# Fitting a minibinder to the toxin RelE, side chain by side chain

A tyrosine on a helix of RelE, an addiction module toxin from Alphaproteobacteria, marks the middle of the site examined here. On one side of it, two glycines lie among hydrophobic residues, and on the other is a cluster of acidic side chains.

The target sequence: MDRREIRWIGSSYKDLCAMPIEVRQTFGYALGLAQNDLPYDHAKTLTGYKPNLIEILEDDDGDTYRAVYTAHFEDRIYVLHCFKKKSTSGRNLPKRDKETIEARLTEVRRLEAAGGRAKG

The starting design, a minibinder of 66 residues: ERRRFGGYEFSPAELEAIRRELRRFNRRRARRHARNRGVAPPPDEEVDGDLSDEEVVAYYFSKEFA

The two are predicted to dock like this:
Amino acid sequence: MDRREIRWIGSSYKDLCAMPIEVRQTFGYALGLAQNDLPYDHAKTLTGYKPNLIEILEDDDGDTYRAVYTAHFEDRIYVLHCFKKKSTSGRNLPKRDKETIEARLTEVRRLEAAGGRAKG
Amino acid sequence: ERRRFGGYEFSPAELEAIRRELRRFNRRRARRHARNRGVAPPPDEEVDGDLSDEEVVAYYFSKEFA
């Protein structure tokens, strides 16, 4: 059942752990489902990335929290970025968070190219 | 009749205990989502649904993140 390992990129684990408890528990469950190739009802695909990314979101006390991860790789889930998003952004990711996601996805591609068949 | 999941074994009693925890978790989540939208929460019967053993086990391991 536990088919995929979670790899936390940069400060993503620390950032998740700083979120309110209900958000943290919900994102933990969503990631657990992803580890077992099961759908989560509030997950969205972020297209335009190679590979595509999955975004989950949770509202808590007027704030919106987001986590972005890839579920493309057969053996690993990479959590790229966990952050709070102000409502003023609408459907667009804030520039700083988008840049963080892109940089960490580049790191993931490098890791997979270098060690996809060996331990990382 | 123990069940295996990714190299781990669970008894029926263990799965049922975890299933009850997951139901409570889902009920809290549904109430929070409804409150955030300003609507009445769905009845527990609609939230509980059929939870597969795979979902129950995913929840069990996810607690390590929280």

None of these binders was made or assayed, so every structure and every effect on binding is a prediction.

In the starting model, the binder met the target mainly through helices 1 and 3. Its L22, F25 and Y59 gathered around that tyrosine, the target's Y29. Further along helix 1, R28, R29 and R32 formed salt bridges with the target's acidic residues, while F65 on helix 3 lay against the target's I6, W8 and G28. Each mutant was built on the running best and compared with it.

## 1. R29→M + A66→G

With R29→M in helix 1 and A66→G at the binder's C terminus, predicted binding was about the same. R29 had rested on the target's T26 and formed a salt bridge with D41, whereas the uncharged methionine only grazed T26 and Y40. The glycine gave up alanine's packing against the target's Q25, and the binder's R32 stopped packing on the target's E58. These contacts seem to have mattered little in this design, or their loss was offset. The starting design remained the running best.

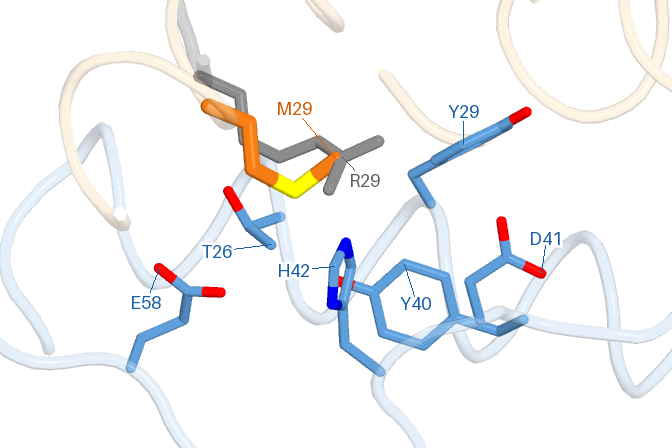
R29→M, with the old side chain in gray, the new one in orange, and target residues including T26, Y40 and D41 in blue. In every panel, a dashed line is a polar contact in that particular model; the discussion ignores those that don't recur across predictions.

## 2. R32→Y

Predicted binding was weaker with R32→Y. From helix 1, the arginine had formed salt bridges with the target's E22 and E58 and a hydrogen bond with T26. Tyrosine replaced all this with packing against the target's D60. A neutral ring cannot balance two carboxylates, which probably explains the loss, and the mutation was dropped.

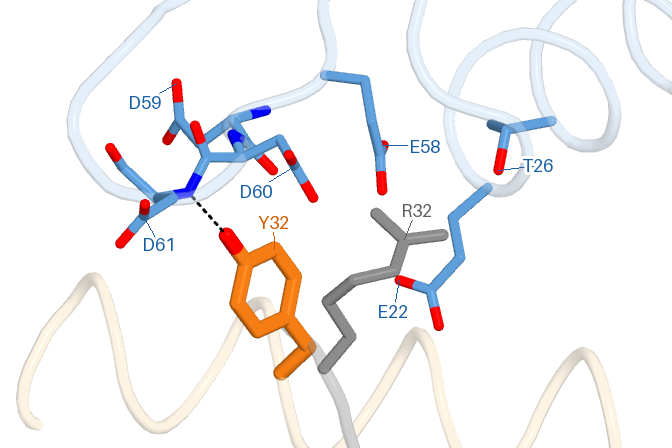
R32→Y among the target's E22, T26, E58 and D60.

## 3. N26→Y + S62→F

The pair N26→Y + S62→F came out behind in the prediction and was not kept. On helix 1, N26 had only brushed the target's Y29, while S62 on helix 3 had sat against the target's G28. Glycine has no side chain and lets a partner approach closely, so a phenyl ring there may have lacked room. However, the mutant could not be placed reliably on the target, and either mutation could have been responsible.

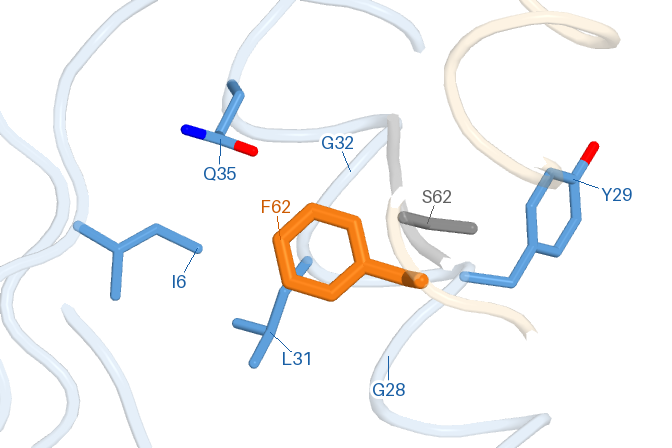
S62→F with the target's G28, Y29, L31 and G32.

## 4. F25→M + N36→S

Together, F25→M + N36→S, both in helix 1, were predicted to stabilize the complex. Methionine covered the same target residues as phenylalanine had, Q25, T26 and Y29. Serine lost asparagine's hydrogen bond to the backbone of the target's D59 and made only a glancing contact there.

Their neighbors shifted too. The binder's R29 moved off the target's T26 to lie against H42 and E58, while the binder's R32 lost its packing, and H33 its hydrogen bond, with that same glutamate. A flexible methionine may have let the helix settle more comfortably, but neither mutation was tried alone. Both were carried forward in the new running best.

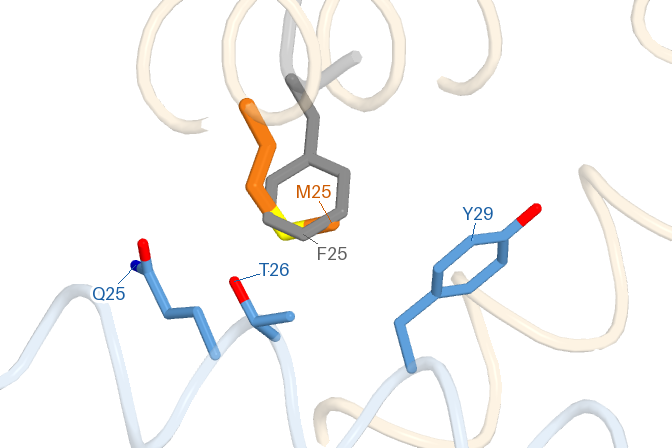
F25→M beside the target's Q25, T26 and Y29.

## 5. R29→A + S62→F

Combining R29→A with S62→F made predicted binding far weaker. In the running best, R29 formed a hydrogen bond with the target's H42 and a salt bridge with E58, neither of which alanine can supply. Phenylalanine again put bulk where serine had met the target's G28. Both are plausible causes, but the model gave no dependable arrangement of the complex, and the pair was discarded.

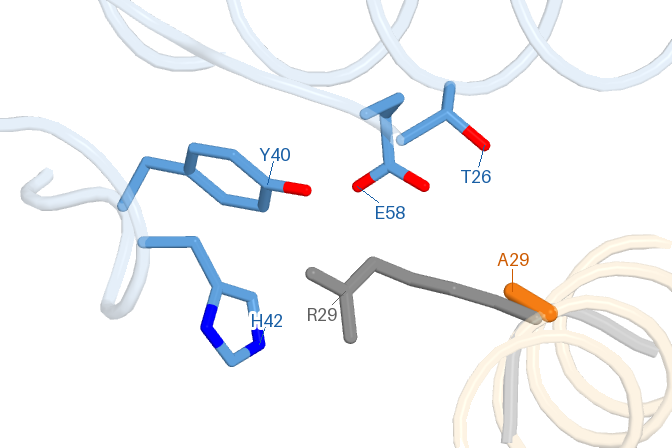
R29→A, laid onto the earlier design's pose, with the target's T26, Y40, H42 and E58.

## 6. G6→Y + R29→K

The mutant G6→Y + R29→K fell far behind the running best in the prediction, and its position on the target was uncertain. Lysine kept the positive charge but lacked arginine's flat guanidinium group, which may be what suits the target's H42 and E58. The binder's G6 had no lasting target contact, yet loop glycines often adopt backbone angles that other residues resist. The result therefore could not be pinned on lysine, and neither mutation was retained.

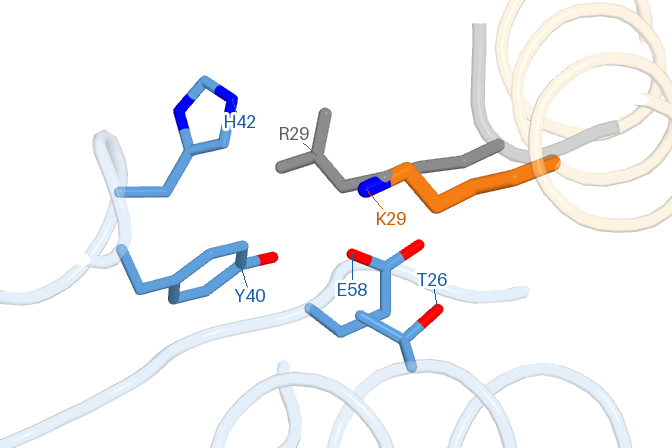
R29→K near the target's T26, Y40, H42 and E58.

## 7. Y59→L

On its own, Y59→L in helix 3 was predicted to destabilize the complex severely. The binder's tyrosine had leaned against the target's Y29, and with leucine no clear binding mode emerged. Leucine is hydrophobic too, so the position probably needs something more, such as the reach or flat face of an aromatic ring. Y59 stayed.

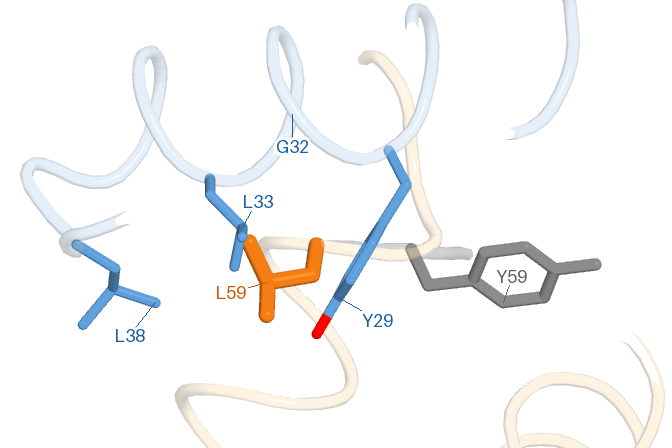
Y59→L, superimposed on the earlier design's pose, with the target's Y29, G32, L33 and L38.

## 8. Y8→E

Predicted binding became far stronger with Y8→E. This position lies in a strand of the binder, and neither tyrosine nor glutamate made steady contact with the target, so the contacts do not explain the gain. One possibility is that a negative charge helped the fold of this arginine-rich binder. E8 joined M25 and S36 in the running best.

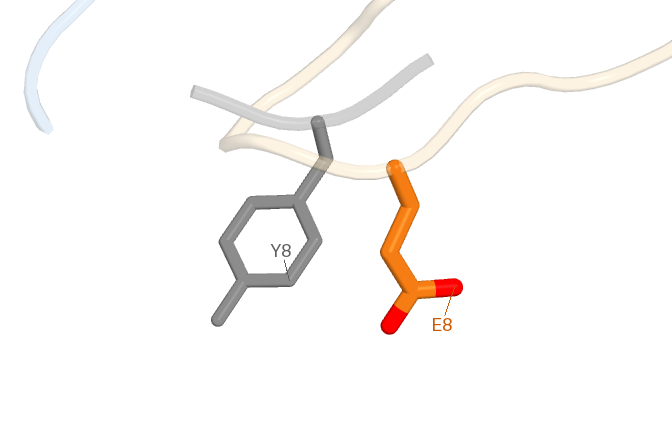
Y8→E on the binder, with no target residue near enough to be drawn.

## 9. M25→L + F61→L

M25→L + F61→L came out far behind in the prediction and was set aside. M25 had stretched across the target's Q25, T26 and Y29, and F61 on helix 3 had lain against the target's R3. Branched leucine may fit the first surface less well than methionine, and at the second it offers no ring for an arginine to rest on. Without a trustworthy model of the mutant or separate mutations, these effects could not be told apart.

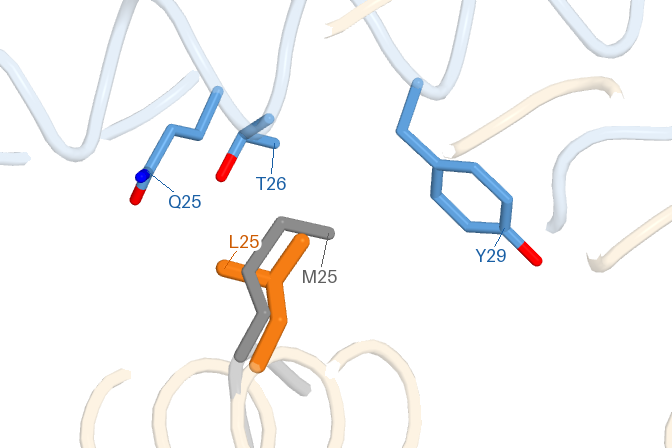
M25→L alongside the target's Q25, T26 and Y29.

## 10. R32→H

The single mutation R32→H weakened predicted binding sharply, leaving no well-defined complex. R32 had still linked the target's E22 and E58 and donated a hydrogen bond to T26. Histidine is shorter and mostly uncharged at neutral pH. Like the tyrosine tried earlier, it suggested that this position needs a long, positive side chain, and the arginine was kept.

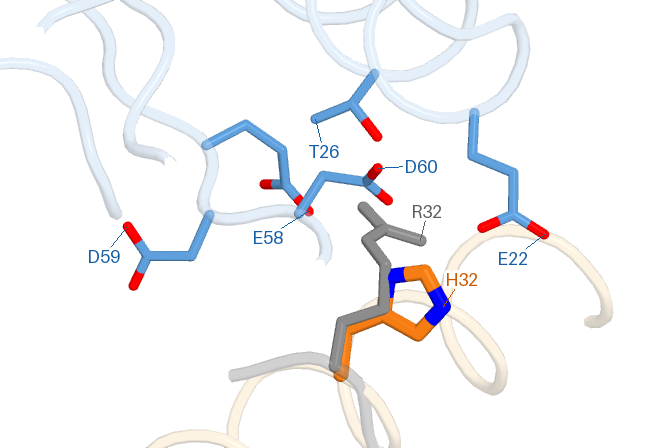
R32→H with the target's E22, T26, E58, D59 and D60.

## 11. R32→N + S62→Y

A large destabilization was predicted for R32→N + S62→Y. Asparagine can form hydrogen bonds but could not replace the salt bridges to the target's E22 and E58, and tyrosine brought another large ring to the position facing the target's G28. The mutant's placement was unresolved. Since losing R32 had been costly by itself, the result said little about position 62, and the running best stood.

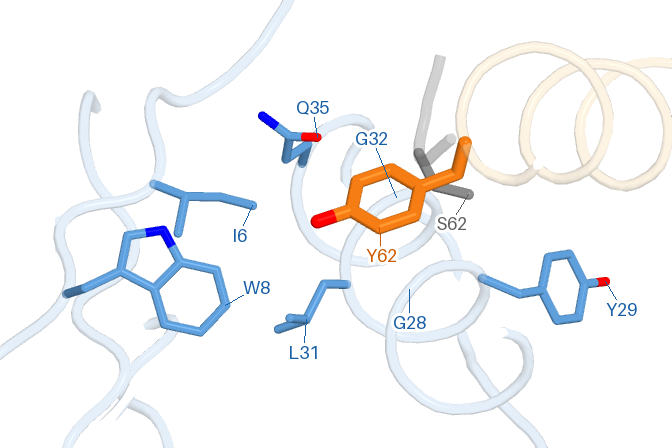
S62→Y and target residues including I6, W8, G28 and G32.

## 12. F65→G

With F65→G, predicted binding was far weaker and no reliable bound structure was found. Near the end of helix 3, F65 had nestled among the target's I6, W8, G28 and L31, with its backbone hydrogen-bonded to the target's Y13. Glycine removed the entire ring, probably leaving that hydrophobic patch uncovered, and may also have loosened the helix. The mutation was rejected.

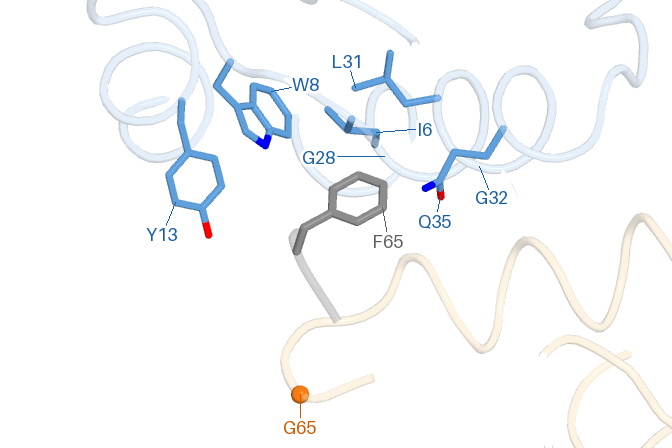
F65→G, laid onto the earlier design's pose, with the target's I6, W8, Y13, G28 and L31.

## 13. L22→I + F65→Y

The prediction put L22→I + F65→Y far behind the running best. On helix 1, isoleucine touched the target's Y29 as leucine had. Tyrosine kept the ring's contacts with the target's I6, W8 and L31 and added hydrogen bonds to Q35 and the backbone of G28 and G32. However, the packing on G28 and the backbone bond to the target's Y13 disappeared. Elsewhere, the binder's M25 lost its contact with the target's T26, and S36 lost the hydrogen bond and packing it had by then acquired with the target's D59.

Making room for the hydroxyl may have displaced the binder, although the isoleucine could also have contributed. New hydrogen bonds did not guarantee a better design, and neither mutation was kept.

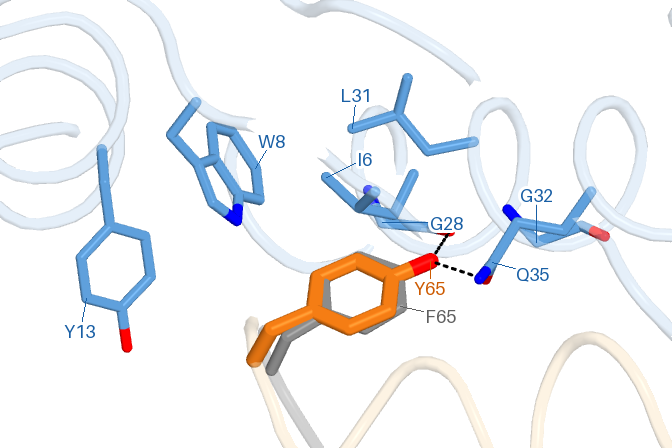
F65→Y amid the target's I6, W8, G28, L31, G32 and Q35.

## 14. R29→F

R29→F was predicted to destabilize the complex greatly, and the mutant had no settled position on the target. In the running best, R29 hydrogen-bonded to the target's Y40, lay against H42 and E58, and formed a salt bridge with E58. Phenylalanine offers packing surface but no charge or hydrogen-bond donor.

Methionine had been tolerated here in the first mutant, when R29 had different partners. The arginine may have become more important after it shifted toward E58, or a rigid ring may simply fit worse than a flexible chain. R29 remained.

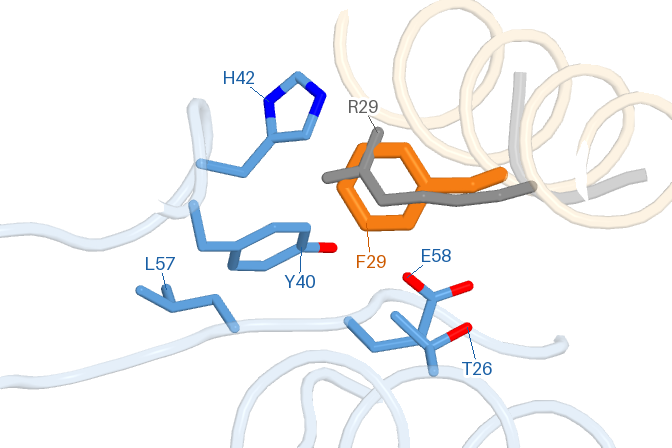
R29→F next to the target's Y40, H42, L57 and E58.

## 15. F65→S

Far weaker binding was predicted for F65→S, which was not carried forward. A small, polar serine could hardly cover the target's I6, W8 and L31 as the ring had, and the modelled complex was poorly defined. Because serine is less flexible than glycine yet also fared badly, the missing ring was the likelier cause in both cases.

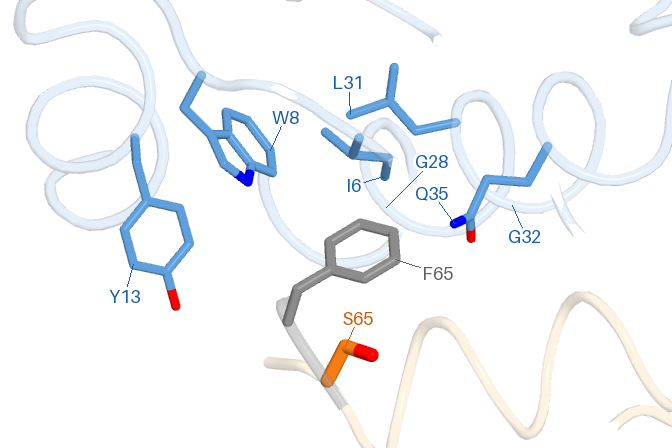
F65→S, overlaid on the earlier design's pose, with the target's I6, W8, G28 and L31.

## 16. R32→N + Y59→A

R32→N + Y59→A trailed far behind in the prediction, with no convincing bound arrangement. One mutation removed the charge that paired with the target's E22 and E58, and the other removed the ring that met the target's Y29. Each position had already proved sensitive alone, so both probably contributed. The running best was unchanged.

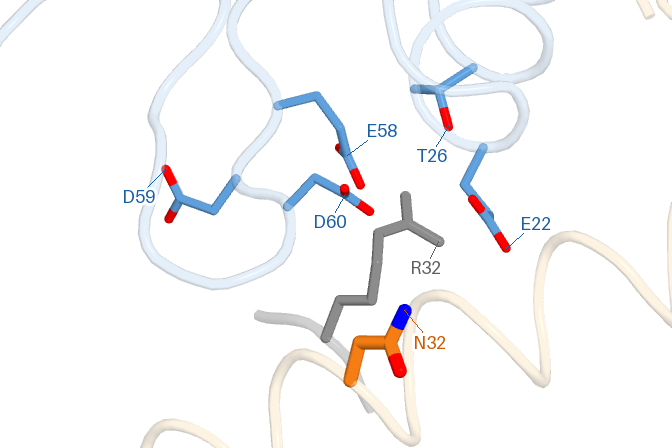
R32→N near the target's E22, T26, E58 and D59.

## 17. M25→N + F65→W

Predicted binding dropped steeply with M25→N + F65→W, and the pair was discarded. Asparagine put a short, polar group where methionine had spanned the target's Q25, T26 and Y29. Tryptophan kept an aromatic ring but may have been too large for the space beside the target's I6, W8 and L31. The mutant's contacts could not be determined, and neither explanation was tested separately.

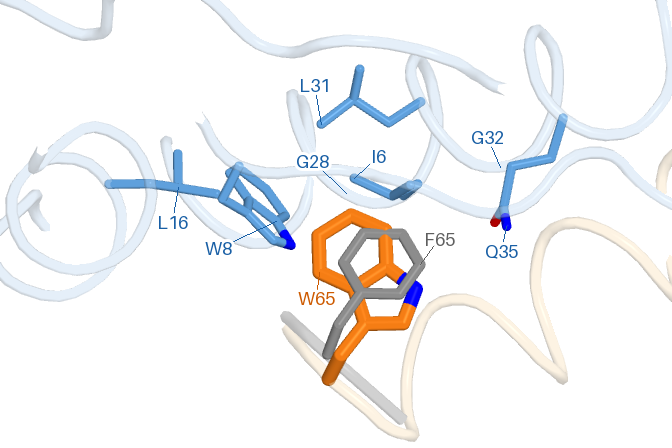
F65→W with the target's I6, W8, L16, G28 and L31.

## The final design and what RelE asks of a binder

The best design overall carried Y8→E + F25→M + N36→S. It came out far ahead of the starting design in the prediction, and its interface was modelled with confidence.

Its sequence: ERRRFGGEEFSPAELEAIRRELRRMNRRRARRHARSRGVAPPPDEEVDGDLSDEEVVAYYFSKEFA

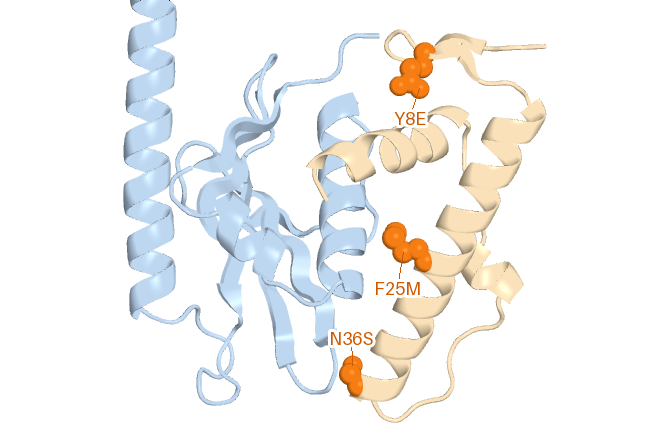
The whole final complex, with the target in pale blue, the binder in pale orange, and the side chains that differ from the start as orange spheres.

The predictions favor long, positive side chains on helix 1, facing the target's acidic residues. In the final model, the binder's R28 and R32 paired with the target's E22, R29 and R32 with E58, and R37 with D59, which the binder's S36 also hydrogen-bonded. The case for arginine is clearest at position 32, followed by position 29.

Around the target's Y29, they favor an aromatic side chain at binder position 59, accompanied by L22 and M25, although methionine's benefit appeared only together with S36. Over the target's I6, W8 and L31, they favor phenylalanine at binder position 65. Away from the interface, they strongly prefer glutamate to tyrosine at binder position 8, for reasons the contacts do not reveal.

The binder mutations most clearly to avoid are neutral residues at 32, phenylalanine at 29, leucine at 59 and small residues at 65. Bulky rings at 62, opposite the target's G28, and tyrosine or tryptophan at 65 also look unfavorable, but less certainly, because each was tried only alongside another mutation.